# Minibinder variants against a gammaproteobacterial nuclease domain protein

The starting design is a helical, 74-residue minibinder set against a Phage-Barnase-EndoU-ColicinE5/D-RelE like nuclease 3 domain-containing protein from Gammaproteobacteria. All structures and outcomes here are model predictions, and none comes from an experiment.

Target sequence: MNVLLPGDVSHQVLNNKKTKNARVTNSKGTTSFGQIPKLNSQFPEAEVILKLGDPGFYDLKVKQLKGAFGLRHIWDKHRSEINAQDASDVVKFIENVIRGGAEVLIEYGKDPNKPIILESSSGMVIVELKRPQGEDPYYSIVTAYDRKSHPGTLMGTL

Starting binder: MSRRERRERAEEDYGGFDQYLEVAVEVAGLPPRARGALEDFLLSLSDEEFDRRMDVLVEIYDRYLERLERRRRR

Binder residues 12 to 14 and Asp51 meet a basic target loop carrying Lys17, Lys18 and Lys20. The binder's second and fourth helices cover the target's Phe57 to Lys61. Each variant is compared with the parent sequence, the best design so far. Replacements always refer to the binder.

## The interface rim and the basic loop

The first variant combines F17Y, D47E and V58I, at positions with no stable target contact. Predicted binding is reduced, and the model cannot place the binder with confidence. The contacts offer no explanation.

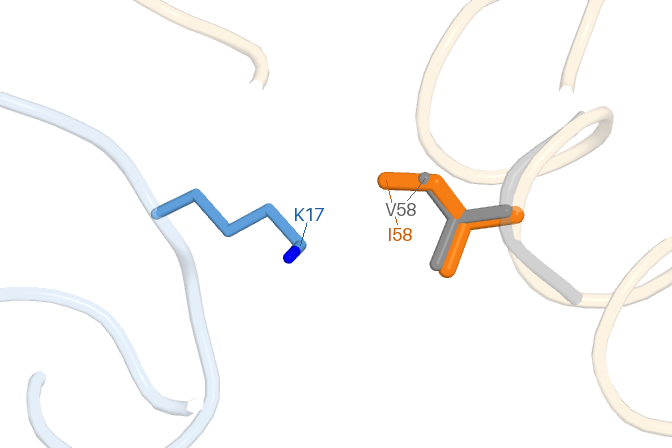
V58I near target Lys17, overlaid on the parent's pose, with the old side chain gray, the new one orange and the target blue. Dashes in these pictures mark polar contacts in a single prediction; the discussion ignores those that don't recur across predictions.

G15M fills out a loop glycine that grazes target Phe57, while D51Y replaces an aspartate salt-bridged to target Lys18. The pair is expected to hurt. No reliable pose emerges, perhaps because tyrosine cannot supply the charge pairing.

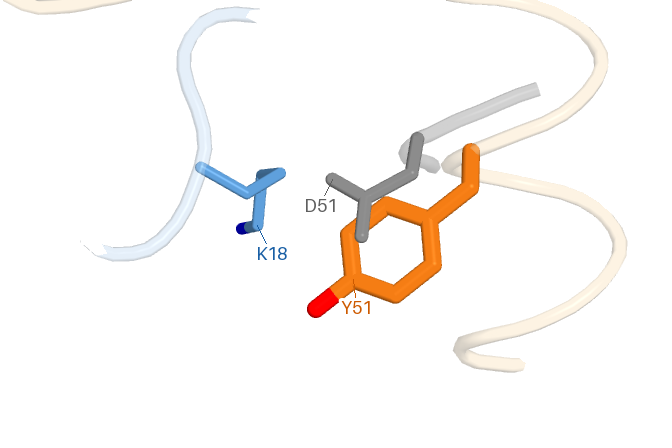
D51Y beside target Lys18, overlaid on the parent's pose.

## Around the target's Phe57 to Leu60

G15H comes with Y61F and L65M. Binder Tyr61 lies against target Phe57 and Leu60 and hydrogen-bonds to the Tyr58 backbone, while Leu65 touches target Tyr58 and Leu60. This variant is inferior by the score, with an uncertain pose. Phenylalanine lacks the hydrogen-bonding hydroxyl, but any of the replacements could be responsible.

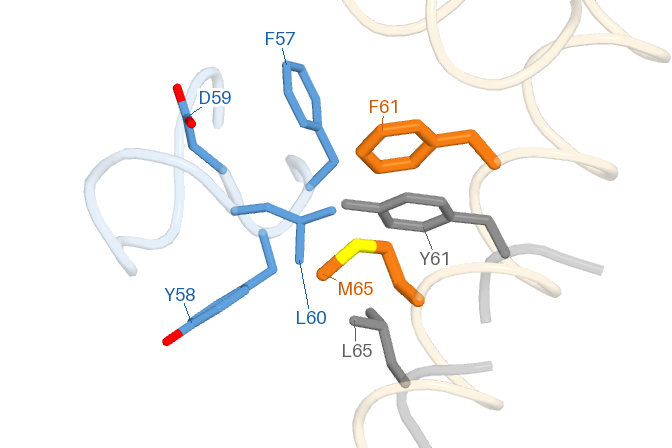
Y61F and L65M with target Phe57, Tyr58, Asp59 and Leu60.

Next are D13E, G16A and Q19E. Asp13 pairs with target Lys18, and Gly16 brushes target Phe57. Gln19 rests on the target's Phe57 and Asp59, hydrogen-bonding to Asp59 and the Leu60 backbone. Predicted binding falls, and the placement is unresolved. Glutamate cannot donate hydrogen bonds as glutamine does, and may repel Asp59.

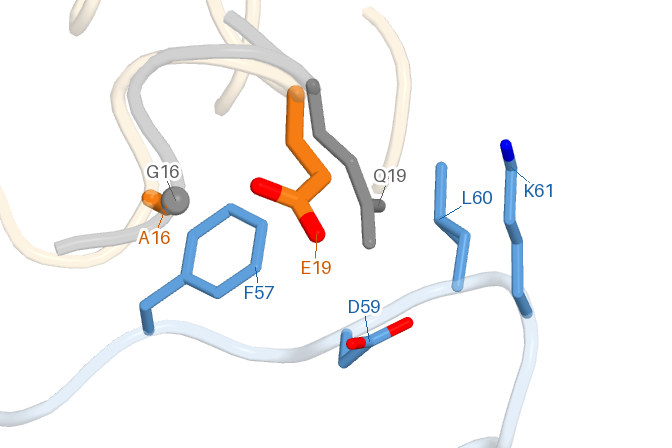
Q19E and G16A overlaid on the parent's pose, near target Phe57, Asp59, Leu60 and Lys61.

Q19N and E22D shorten that glutamine and a glutamate salt-bridged to target Lys61, while R53F alters a position without lasting contact. The combination is expected to hurt and yields no dependable pose. The shorter side chains may fall short of their partners.

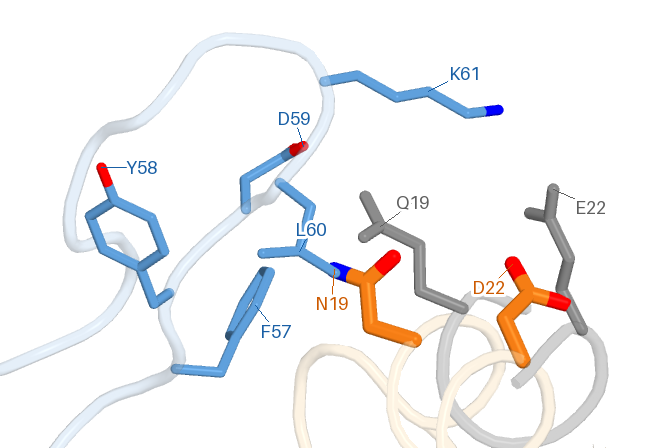
Q19N and E22D facing target residues Phe57 to Lys61.

Y20L removes a ring lying on target Phe57, E22M removes the charge facing target Lys61, and L65F enlarges the leucine on target Tyr58 and Leu60. By the score, the result is inferior. With no trustworthy pose, lost contacts and crowding both remain possible causes.

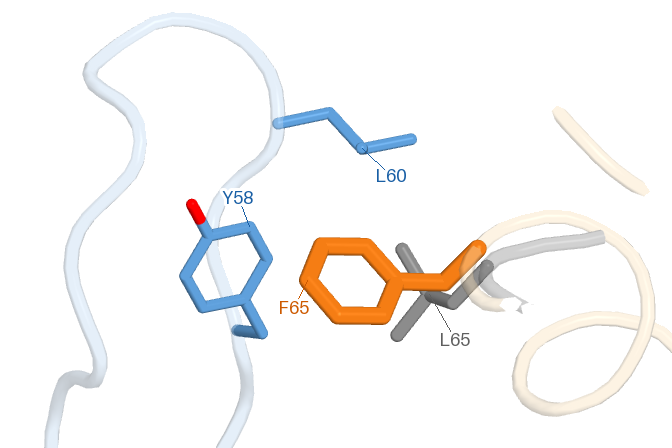
L65F overlaid on the parent's pose, beside target Tyr58 and Leu60.

D13F replaces an acidic partner of target Lys18, and G15S adds a small side chain near target Phe57. Predicted binding is reduced. The binder finds no convincing position, plausibly because the salt bridge is gone.

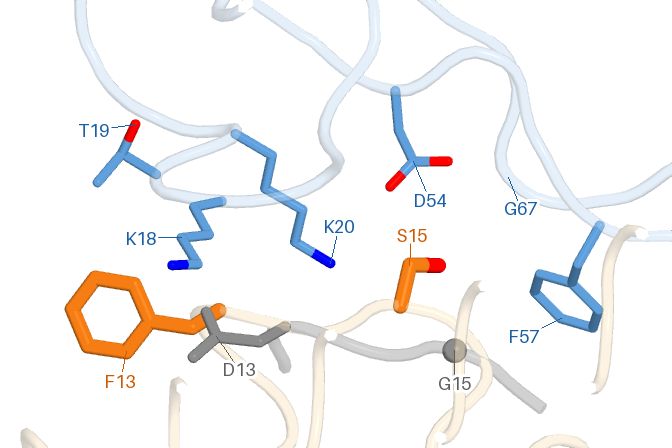
D13F and G15S with target Lys18, Thr19, Lys20, Asp54, Phe57 and Gly67.

Q19H, D51N and L65F revisit the glutamine bonded to target Asp59 and Leu60, the aspartate paired with target Lys18, and the leucine on target Tyr58 and Leu60. Together they are expected to hurt, and the pose is doubtful. Histidine may not reproduce glutamine's geometry, and asparagine has no charge to offer the lysine.

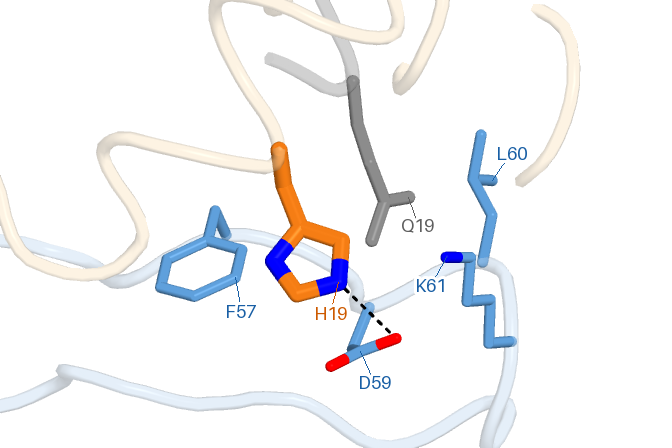
Q19H near target Phe57, Asp59, Leu60 and Lys61.

E22K reverses the charge facing target Lys61. Y61R and L68R accompany it, replacing residues that both touch target Leu60. The variant scores as inferior and has no settled pose. Added positive charge probably suits neither the lysine nor the greasy leucine.

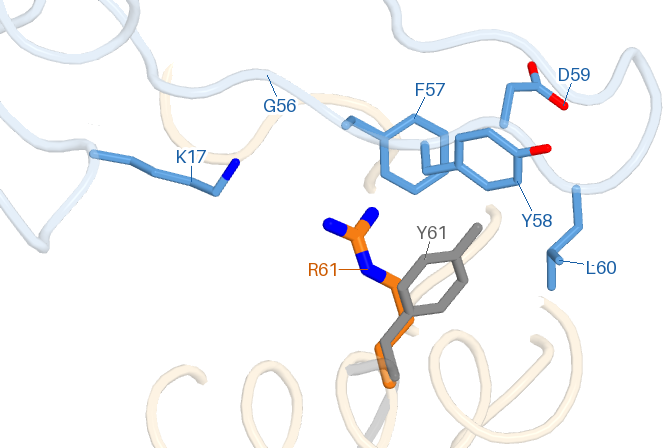
Y61R overlaid on the parent's pose, with target Lys17 and Gly56 to Leu60.

## The binder's loop and fourth helix

E12K and E69K each reverse a charge. Glu12 hydrogen-bonds to target Lys20 through a backbone interaction, and Glu69 has no regular partner. Predicted binding is improved, and this variant becomes the parent sequence. Lys12 keeps the backbone bond and Lys69 gains no steady contact, so the interface does not explain the gain.

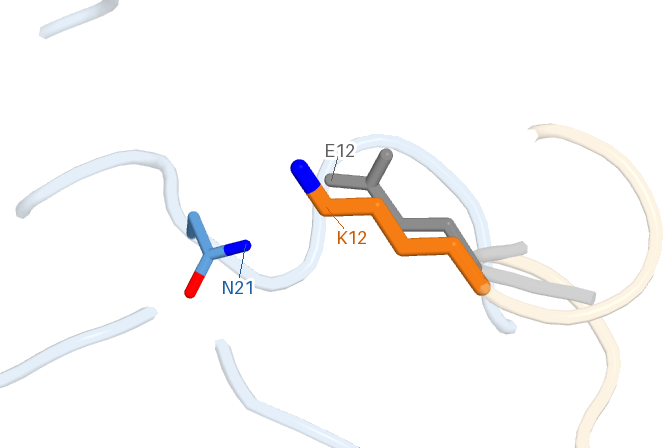
E12K near target Asn21.

K12Y changes that backbone-bonded lysine, and Y14W enlarges the tyrosine resting on target Lys17. These are expected to hurt badly. The model loses confidence in the pose, possibly because the bulkier rings fit poorly against the target loop.

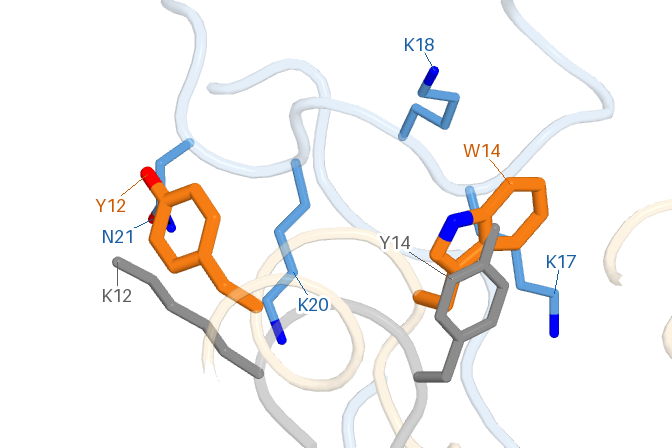
Y14W and K12Y with target Lys17, Lys18, Lys20 and Asn21.

G15Y, L65I and R72W act on the glycine grazing target Phe57, the leucine on target Tyr58 and Leu60, and an arginine with no stable contact. The variant is superior by the score, and all three replacements carry forward. Tyr15 now reaches the target's Lys20, Asp54, Phe57 and Gly67. Ile65 keeps the leucine's partners, Trp72 lies on target Tyr58 and Lys63, and Lys69 also meets Tyr58. Broad rings can cover both aromatic faces and lysine stems, so wider packing is a likely reason, though no replacement is isolated.

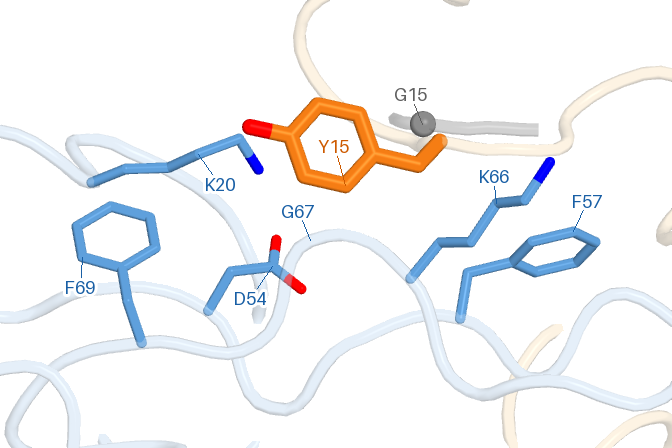
G15Y among target Lys20, Asp54, Phe57, Lys66, Gly67 and Phe69.

## The aromatic residues and their neighbors

Y20F strips the hydroxyl from the ring on target Phe57, and L68M replaces a leucine that now only skims target Leu60. Predicted binding is greatly reduced. Phe20 still contacts Phe57, while Met68 has no persistent partner. So small a contact change hardly accounts for the loss.

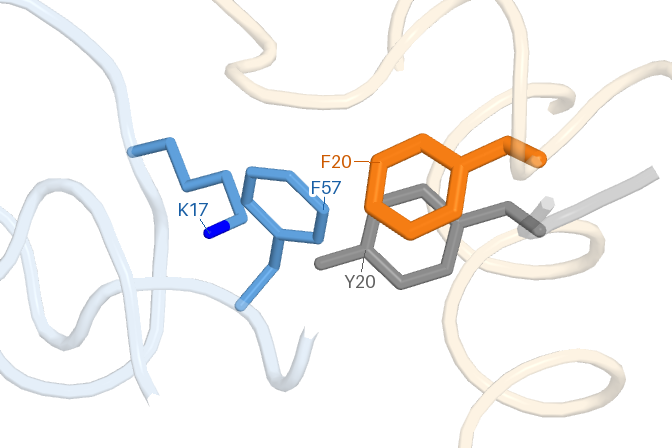
Y20F beside target Lys17 and Phe57.

Y20F returns with D51R and Y64I, at positions touching target Phe57, Lys18 and Leu60, respectively. This variant is far inferior by the score and cannot be placed reliably. Arginine may repel Lys18, consistent with the other variants lacking an acid at position 51.

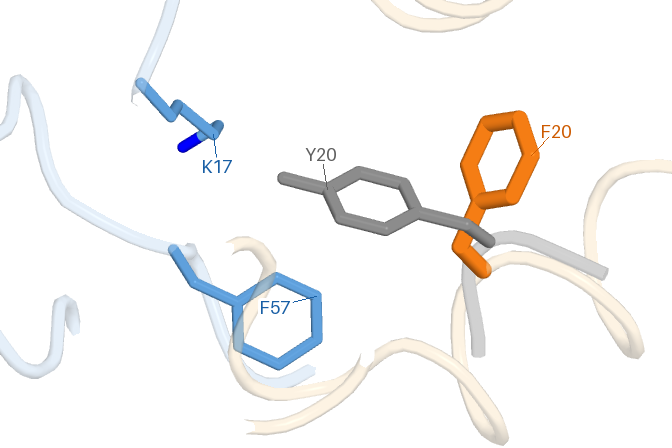
Y20F overlaid on the parent's pose, near target Lys17 and Phe57.

Y14F and V58N change residues that both lean on target Lys17 in this parent, and Y64L changes one on target Leu60. The set is expected to hurt considerably, with no clear pose. Polar asparagine may cover the lysine's hydrocarbon stem less well than valine does.

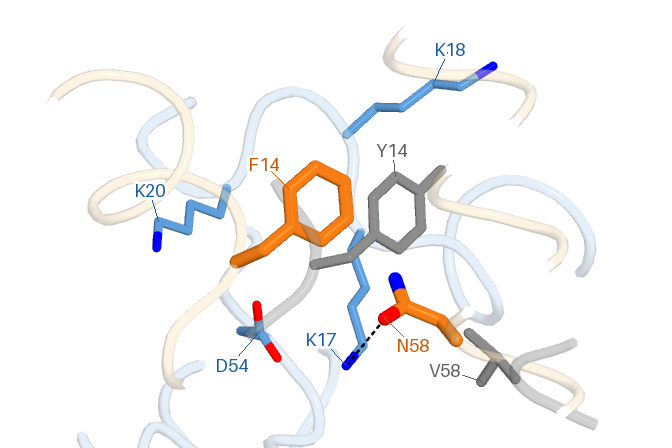
Y14F and V58N with target Lys17, Lys18, Lys20 and Asp54.

E11K and R53F alter positions without steady contact. With them comes Y61H, replacing the tyrosine on target Phe57, Leu60 and the Tyr58 backbone. Predicted binding is greatly improved, making this the new parent sequence. Lys11 and Phe53 still lack regular partners, and His61 only brushes target Tyr58. Gln19 trades its bond to target Asp59 for one to the Tyr58 backbone and settles against Leu60. Binder Tyr20 and Tyr64 lose their packing on the target. The smaller histidine may let Gln19 take over the tyrosine's backbone bond, but the credit cannot be divided among the replacements.

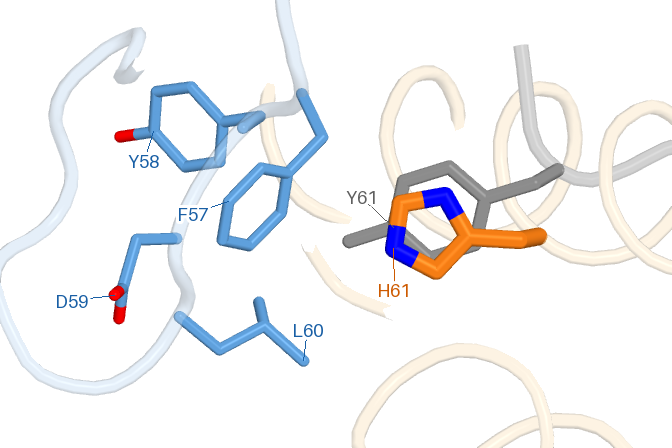
Y61H with target Phe57, Tyr58, Asp59 and Leu60.

## What the target wants

The best design carries E11K, E12K, G15Y, R53F, Y61H, L65I, E69K and R72W. It is far superior to the start by the score, and its modelled interface is confident.

Final binder: MSRRERRERAKKDYYGFDQYLEVAVEVAGLPPRARGALEDFLLSLSDEEFDRFMDVLVEIHDRYIERLKRRWRR

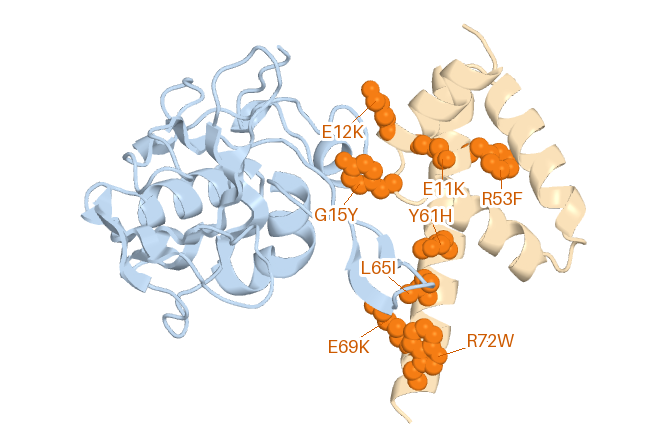
The final complex, with the target pale blue, the binder pale orange and side chains that differ from the start as orange spheres.

At the target's basic loop, the predictions favor aspartates at binder positions 13 and 51 to pair with Lys18, and Tyr14 and Val58 to cover Lys17. Around the target's Phe57 to Leu60, they favor Gln19 for backbone hydrogen bonds, a tyrosine at 15 spanning Lys20 and Phe57, and Ile65, Lys69 and Trp72 packed on Tyr58. Histidine at 61 belongs to the best combination despite little direct contact.

The predictions argue against removing the acids facing target Lys18, replacing Gln19, or changing binder Tyr14 or Tyr20, although Tyr20 no longer packs on the target in the final model. Every variant changes several residues, so these preferences are inferred from combinations.